# Substitutions in a nanobody designed against an MmcQ/YjbR family protein

The target, a putative DNA-binding protein from Lactobacillaceae: MHRQELIDLVKLTTHSFEDYPFNTAHRQDKIIWTVMRRVTNQKIIALIFEKNDALMIDLKLTPDHGEIMRQRQGVYPGYHMNKTHWNNIIVNDTDLSKTELINMIKESDRLTS

The starting nanobody (VHH): QVQLQESGGGLVQAGDSLRLSCTTSGSIFKDSSMGWFRQAPGEEREFGASIDFEGITEYADSVKGRFTISRDNAKNTVYLQMNSLKAEDTAVYYCAAAALYGGKDIEKYDYWGQGTQVTVSS

Backbone model:
Amino acid sequence: MHRQELIDLVKLTTHSFEDYPFNTAHRQDKIIWTVMRRVTNQKIIALIFEKNDALMIDLKLTPDHGEIMRQRQGVYPGYHMNKTHWNNIIVNDTDLSKTELINMIKESDRLTS
Amino acid sequence: QVQLQESGGGLVQAGDSLRLSCTTSGSIFKDSSMGWFRQAPGEEREFGASIDFEGITEYADSVKGRFTISRDNAKNTVYLQMNSLKAEDTAVYYCAAAALYGGKDIEKYDYWGQGTQVTVSS
């Protein structure tokens, strides 16, 4: 799955748009952060980025659900997000199904409403 | 581009309270973690308190229960309410901002104010 396909998946699963509030040429880490925002209230649903040539997404889950999902391959505590609720998925190195990923995106949308 | 400006520092006596403010220019405030760090003479800059873009707070053990961090997104302003001040709280206090989450991790904070002096006389 490529970056644009992941962005489109989030848009199709939620009513969201991509935003780039932190992209400057002089950021120390030089990561391009795609912030997925809900159209109606502009709250952050997801964070999409590439680090070490790996495509990643941060999603909000309940703490209990996040603890369970972090036992799956390629699912870690959130990167550059509060780790109690946010979880990082390395989308091309996970054992998650597409359906499981979509359900996590829907949960993040619900929890950030 | 992004500028942070602290205010509210000064000279107070032990047991007094003081409120620091930090105003952020630019559009990143609502998506940023805001933090207060402090540096006493001859010491390294150390974490005091932080509040993330969702409002979740963290405190250094030395200030927990005495200091309260808060934010007002409509005013692009973060506050540090400092109660029961001690001589050990004497330092330059710096406002800082990090994209999304910063917490206690000083390396996450990309934007810094010039600092405001707080002096607590015993």
């Amino acid at each position: 799955m490529h970056r644009q396909e992941l962005i489109d998946l989030v848009k199709l699963t939620t009513h969201s748009f991509e935003d780039y509030p932190f992209n400057t040429a002089h950021r120390q880490d030089k990561i391009i952060w795609t912030v997925m925002r809900r159209v109606t209230n502009q709250k952050i649903i997801a964070l999409i980025f590439e680090k070490n040539d790996a495509l990643m997404i941060d999603l909000k889950l309940t703490p209990d659900h996040g603890e369970i999902m972090r036992q799956r391959q390629g699912v870690y505590p959130g990167y550059h997000m509060n780790k109690t609720h946010w979880n990082n998925i390395i989308v091309n190195d996970t054992d998650l199904s597409k359906t499981e990923l979509i359900n996590m995106i829907k949960e993040s949308d619900r929890l950030t409403s | 581009q992004v500028q942070l400006q602290e205010s509210g520092g000064g000279l107070v006596q032990a047991g007094d309270s003081l409120r620091l403010s930090c105003t952020t220019s630019g559009s990143i405030f609502k998506d940023s973690s805001m933090g207060w760090f402090r540096q006493a003479p001859g010491e390294e800059r150390e974490f005091g308190a932080s509040i993330d873009f969702e409002g979740i707070t963290e405190y250094a053990d030395s200030v927990k229960g005495r200091f309260t961090i808060s934010r007002d997104n409509a005013k692009n302003t973060v506050y540090l309410q400092m109660n029961s001040l001690k001589a050990e709280d004497t330092a330059v206090y710096y406002c800082a901002a990090a994209a999304l989450y910063g917490g206690k991790d000083i390396e996450k904070y990309d934007y810094w104010g010039q600092g405001t002096q707080v002096t607590v006389s015993s």

The site combines nonpolar target residues (Phe22, Ile44, Leu47, Met81) with basic ones (Arg27, Arg37, Lys60). The nanobody reaches them through its three binding loops, CDR1, CDR2 and CDR3. Numbering is sequential along each chain.

All structures and effects on binding are computed estimates, untested by experiment. Each variant is made from the best design so far, called the reference, and compared with it. Substituted residues always belong to the nanobody.

## 1. Ile28→Val/Ser32→Arg/Asp52→Tyr/Glu54→His

In CDR1, Ile28 rests against target Phe22, which Ser32 grazes. In CDR2, Asp52 brushes target Asn82, while Glu54 forms a salt bridge with target Lys60 and a hydrogen bond with target Trp86. The variant is predicted to bind more weakly.

The nanobody shifts, Val28 meets target Arg27, and Arg32 pairs with target Asp29, but Tyr52 and His54 make no lasting contact. Losing the Glu54 interactions may contribute, although no substitution is isolated.

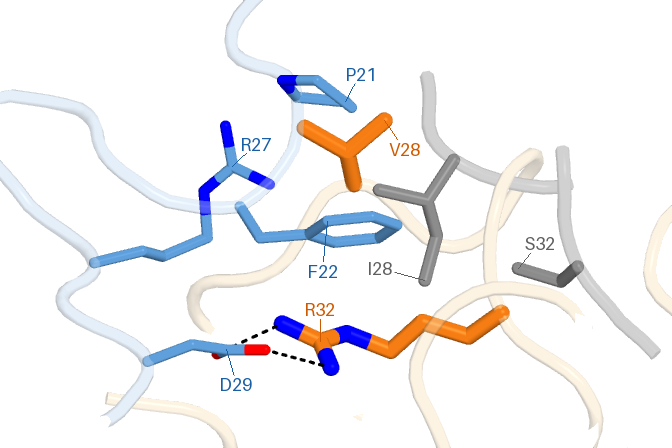
Ile28→Val and Ser32→Arg near target Phe22, Arg27 and Asp29, with old side chains gray, new ones orange and target residues blue. In every panel, a dashed line is a polar contact in that particular model; the description keeps to bonds found in a majority of the models.

## 2. Leu100→Ser

Leu100 in CDR3 lies against target Phe22, Leu47 and Met81. Serine is predicted to be damaging. It hydrogen-bonds to the backbone of target His80 but keeps only Met81 of those partners, suggesting that a polar bond cannot replace the nonpolar packing.

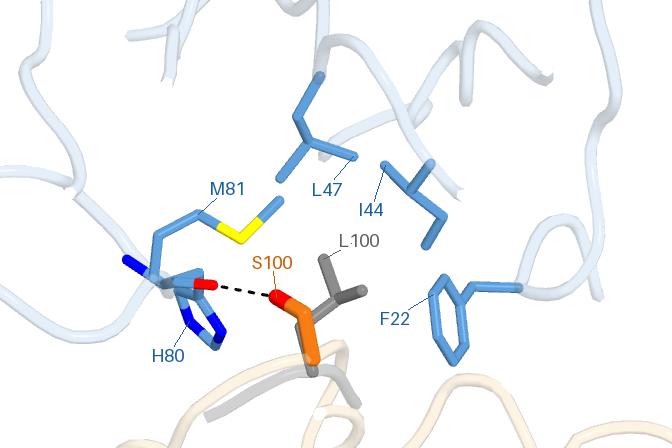
Leu100→Ser among target Phe22, Leu47, His80 and Met81.

## 3. Ala99→Lys

Ala99 in CDR3 touches target Phe22 and makes a backbone hydrogen bond to target His80. This variant is predicted to bind more tightly and becomes the reference. Lys99 reaches target Trp33 and forms a salt bridge with target Asp29. These gains probably outweigh the lost hydrogen bond and the nearby positive charge of target Arg27.

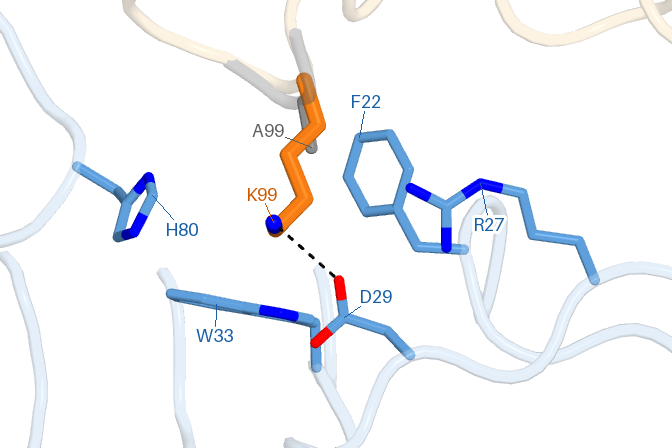
Ala99→Lys beside target Phe22, Arg27, Asp29 and Trp33.

## 4. Tyr111→Asp

Tyr111 in CDR3 leans on target Arg27 and hydrogen-bonds to it. The substitution is predicted to be tolerated, without a gain, so tyrosine stays. Asp111 forms a salt bridge with the same arginine, apparently an even exchange.

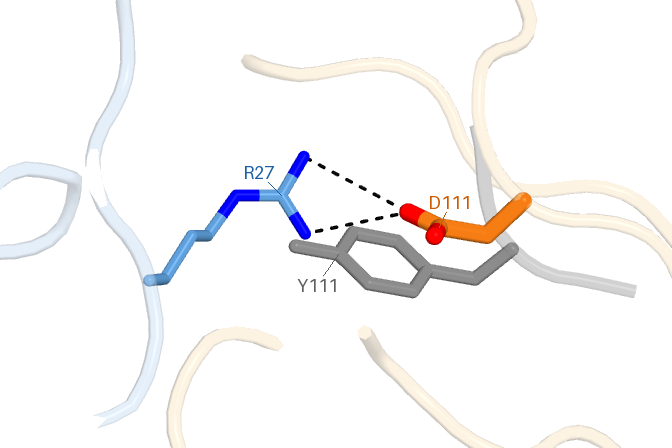
Tyr111→Asp beside target Arg27.

## 5. Asp31→Gln

Asp31 in CDR1 contacts target Pro21 and Phe22 and forms a salt bridge with target Arg37. By the model, the variant is less likely to bind. Gln31 keeps the packing and hydrogen-bonds to the arginine, which points to the missing negative charge as the cause.

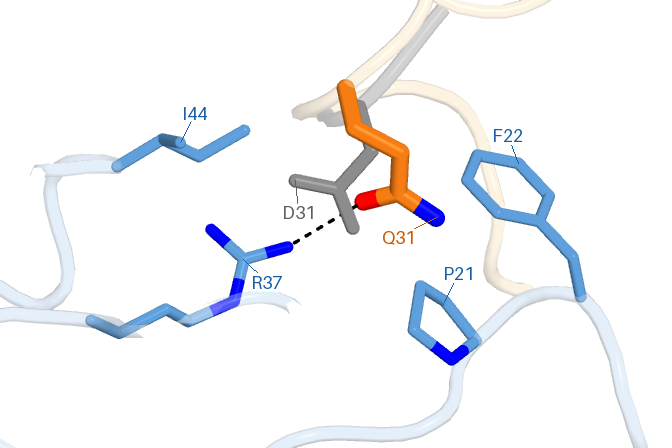
Asp31→Gln near target Pro21, Phe22 and Arg37.

## 6. Lys99→Tyr/Gly102→Ala/Lys104→Arg/Glu107→Arg

Of these CDR3 residues, only Lys99 makes steady contact, with target Phe22, Asp29 and Trp33. The combination is predicted to be harmless but no better, and the reference stands. Tyr99 replaces the salt bridge to target Asp29 with a hydrogen bond and retains both aromatic partners, which may be enough in this setting. The other three still make no steady contact.

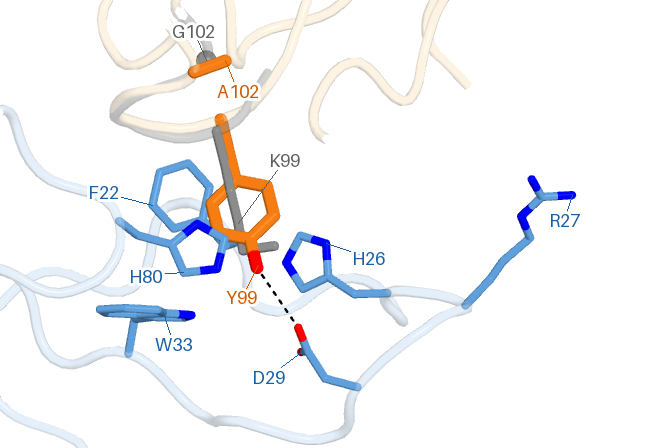
Lys99→Tyr and Gly102→Ala with target Phe22, Asp29 and Trp33.

## 7. Asp52→Pro

Asp52 only skims target Asn82. Proline is predicted to be neutral and is not adopted. It has no stable target contact, the nanobody shifts, and its Glu54 separates from target Lys60 and Trp86. Nanobody Lys99 gains a backbone hydrogen bond to target His80, but whether that compensates is unclear.

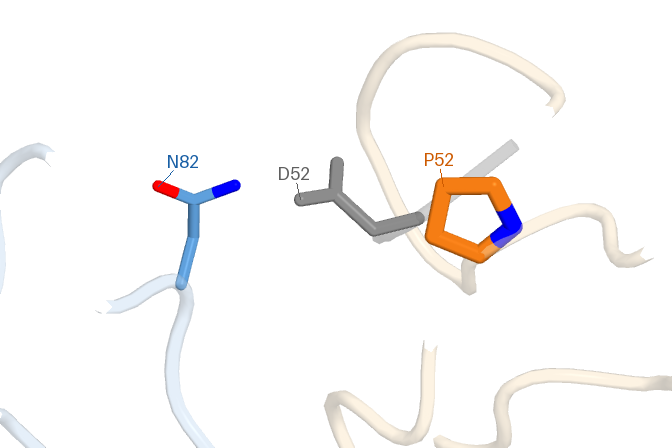
Asp52→Pro near target Asn82.

## 8. Asp52→Leu

The same aspartate, at the edge of target Asn82, now becomes leucine. This is predicted to be severely damaging. Leu52 makes similarly faint contact, while nanobody Glu54 again loses its partners and Lys99 gains the backbone bond. Both changes also accompany proline, so the contacts do not explain the difference.

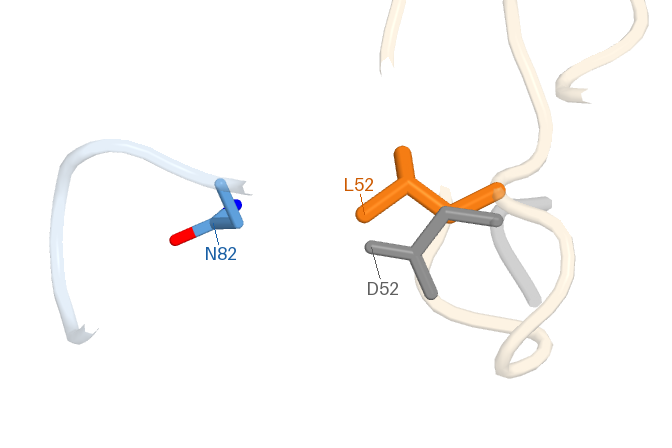
Asp52→Leu near target Asn82.

## 9. Leu100→Phe

In the reference, Leu100 sits among target Phe22, Trp33, Leu47, His80 and Met81. Phenylalanine is predicted to be advantageous and is carried forward with Lys99. It keeps all these neighbors and adds target Val35 and Ile44, so the larger ring probably fills this mostly hydrophobic patch more completely.

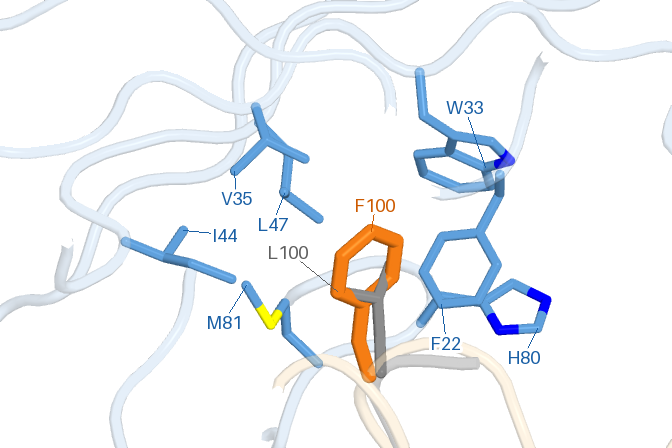
Leu100→Phe among target Phe22, Trp33, Val35, Ile44, Leu47 and Met81.

## 10. Asp31→Tyr

Asp31 pairs with target Arg37 beside target Pro21 and Phe22. With tyrosine, the nanobody is predicted to bind far more weakly. Tyr31 hydrogen-bonds to target Asp19 and Arg37 and extends to target Val35 and Ile44, while nanobody Lys108 leaves target His80. The broader contact apparently cannot make up for the lost salt bridge.

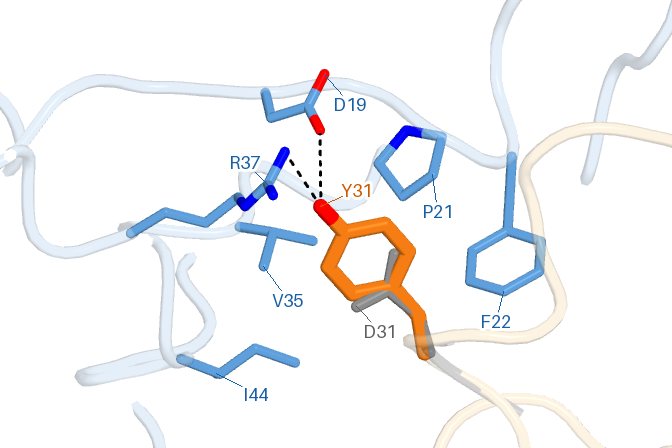
Asp31→Tyr with target Asp19, Val35, Arg37 and Ile44.

## 11. Ile28→Leu/Asp31→Glu/Glu54→Arg/Tyr111→Leu

Ile28 touches target Phe22, Asp31 and Glu54 pair with target Arg37 and Lys60, and Tyr111 now just grazes target Phe22 and Arg27. The variant is much less likely to bind, by the model, and has no reliable placement. Arg54 might repel target Lys60, but the individual effects cannot be separated.

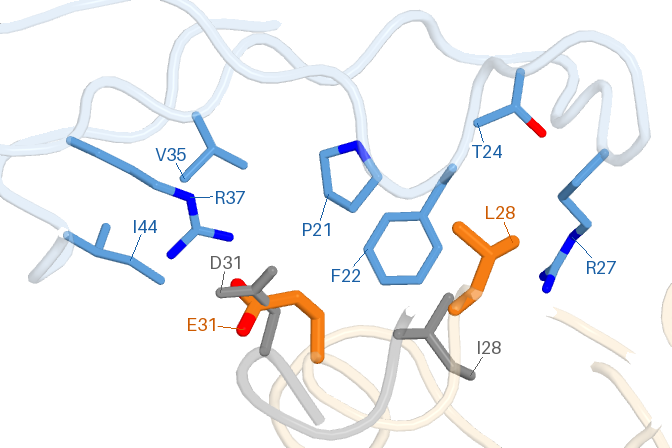
Asp31→Glu and Ile28→Leu with target Pro21, Phe22, Arg27 and Arg37.

## 12. Lys99→Tyr

Lys99 lies along target Phe22 and Trp33 and pairs with target Asp29. Tyrosine alone is predicted to be harmful. It still touches target Phe22 and Asp29 but loses the salt bridge and the tryptophan contact. Variant 6 keeps the latter, with leucine at position 100 and three other substitutions, so the effect of tyrosine seems to depend on its surroundings.

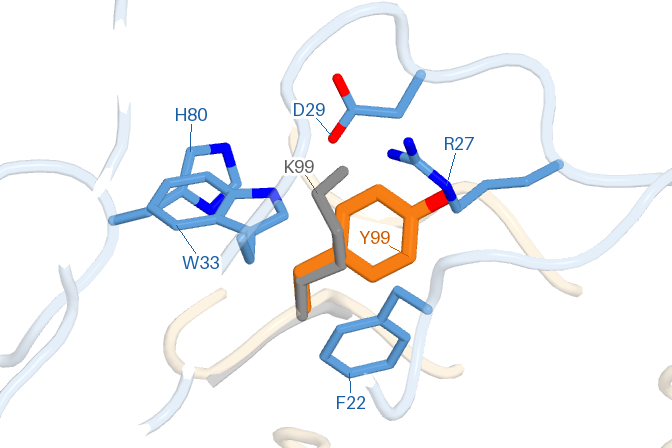
Lys99→Tyr beside target Phe22, Asp29, Trp33 and His80.

## 13. Lys30→Asp/Lys99→Thr/Phe100→Tyr/Tyr111→Arg

Lys30 in CDR1 sits near the like charge of target Arg37, Lys99 pairs with target Asp29, Phe100 covers the hydrophobic patch, and Tyr111 is peripheral. Together the substitutions are predicted to be very harmful. No dependable binding arrangement emerges, perhaps because positions 99 and 100 are disturbed at once.

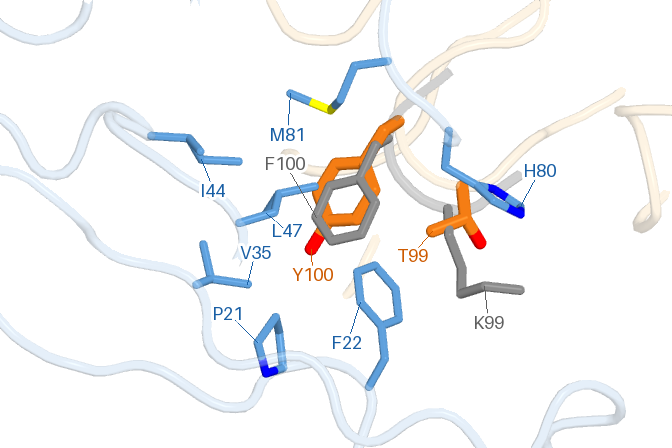
Phe100→Tyr and Lys99→Thr with target Phe22, Val35, Leu47 and Met81.

## 14. Ile28→Val/Asp31→Pro/Asp52→Glu/Phe100→Thr

Ile28 meets target Phe22, Asp31 pairs with target Arg37, Asp52 brushes target Asn82, and Phe100 occupies the hydrophobic patch. The variant is predicted to bind much more weakly, and its position on the target is uncertain. Removing both the charge at 31 and the ring at 100 is a plausible cause.

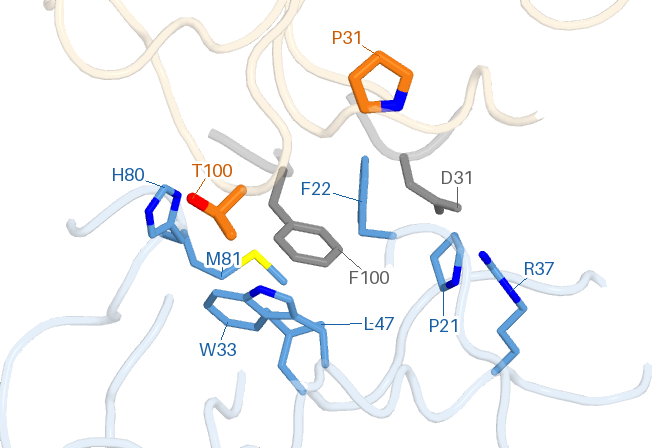
Phe100→Thr and Asp31→Pro, superimposed on the reference pose, with target Phe22, Trp33, Arg37 and Met81.

## 15. Glu54→Gln

Glu54 forms a salt bridge with target Lys60 and a hydrogen bond with target Trp86. Glutamine is predicted to be damaging. Although similar in size, it scarcely reaches either partner, suggesting that charge holds this contact together.

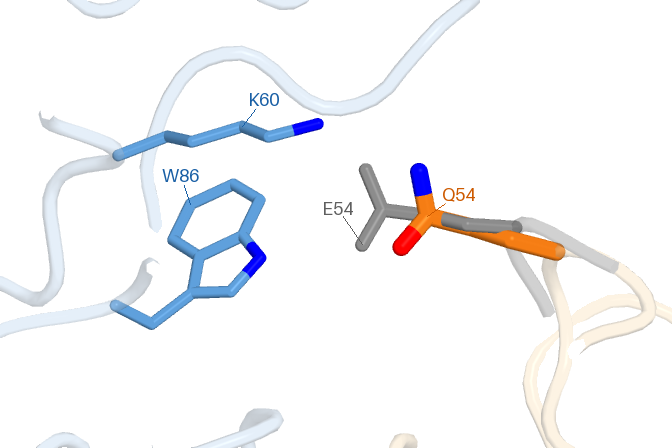
Glu54→Gln beside target Lys60 and Trp86.

## 16. Tyr101→Ser/Gly102→Ala/Ile106→Pro/Glu107→Lys

Tyr101 shares a backbone-to-backbone hydrogen bond with target His80 and rests on target Met81 and Asn82. The other three CDR3 residues have no steady target contact. The combination is predicted to be helpful, and all four substitutions enter the reference.

Ser101 keeps the backbone bond and the methionine contact and adds a hydrogen bond to the backbone of target Asn82. Nanobody Ile28 and Ile56 gain contacts with target Arg27 and Asn82, respectively. Ala102, Pro106 and Lys107 remain without steady partners but could shape the loop, so the gain belongs to the set.

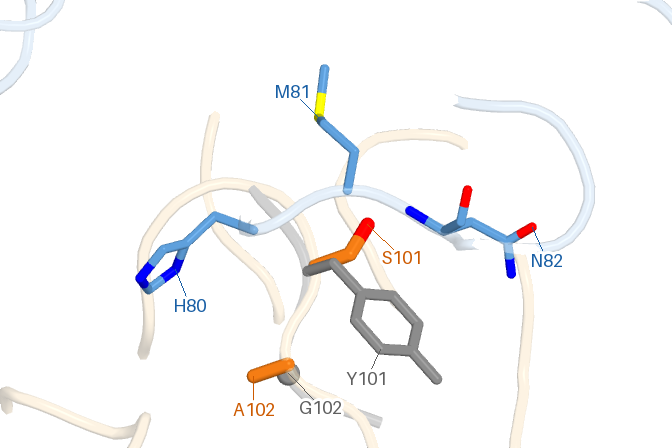
Tyr101→Ser and Gly102→Ala with target His80, Met81 and Asn82.

## 17. Asp31→Leu

Asp31 still touches target Pro21 and Phe22 and pairs with target Arg37. The leucine variant is predicted to bind more weakly and is not kept. Leu31 adds packing against target Arg37 and Ile44 but, like glutamine and tyrosine, probably suffers from having no charge to offer the arginine.

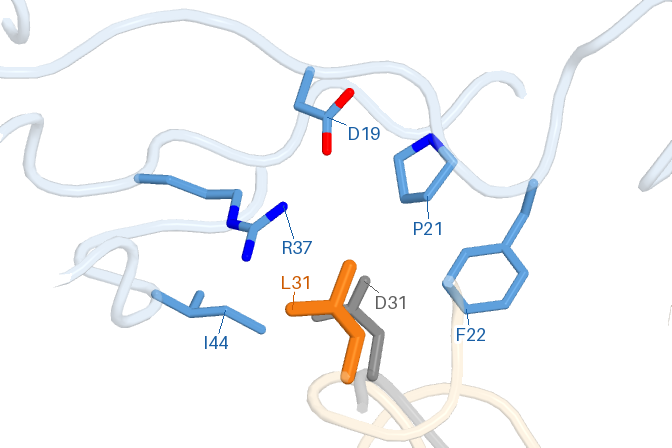
Asp31→Leu near target Pro21, Phe22, Arg37 and Ile44.

## The final design and what the target favors

The best design overall is variant 16: QVQLQESGGGLVQAGDSLRLSCTTSGSIFKDSSMGWFRQAPGEEREFGASIDFEGITEYADSVKGRFTISRDNAKNTVYLQMNSLKAEDTAVYYCAAAKFSAGKDPKKYDYWGQGTQVTVSS

It carries Ala99→Lys/Leu100→Phe/Tyr101→Ser/Gly102→Ala/Ile106→Pro/Glu107→Lys. By the model, it is far more likely to bind than the starting nanobody, and its interface is predicted with confidence.

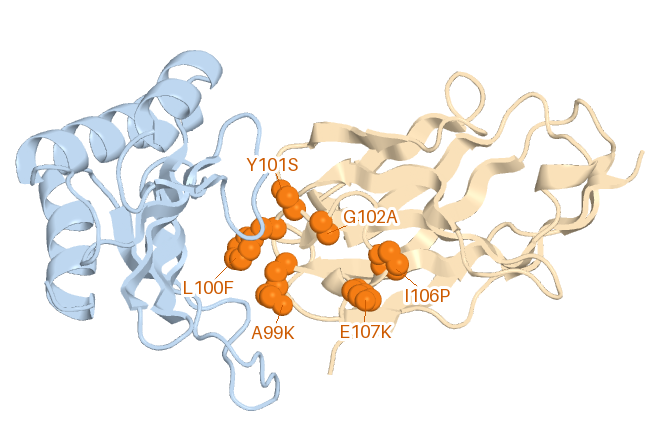
The final complex, with the target pale blue, the nanobody pale orange and side chains that differ from the start as orange spheres.

The predictions favor a large hydrophobic side chain at nanobody position 100, against target Phe22, Trp33, Val35, Ile44, Leu47 and Met81. Phenylalanine does better there than leucine, and leucine better than serine. Around it they favor complementary charges: Asp31 for target Arg37, Glu54 for target Lys60, and Lys99 for target Asp29. Position 101 bonds to target His80 through its backbone and needs no ring, at least with the accompanying CDR3 substitutions. Position 111 accepts tyrosine or aspartate in the background tested.

The predictions argue against a small polar residue at 100, leucine at 52, and neutralizing the acid at 31 or 54. At position 31, even replacements that touch more of the target fare worse than the aspartate that matches its charge.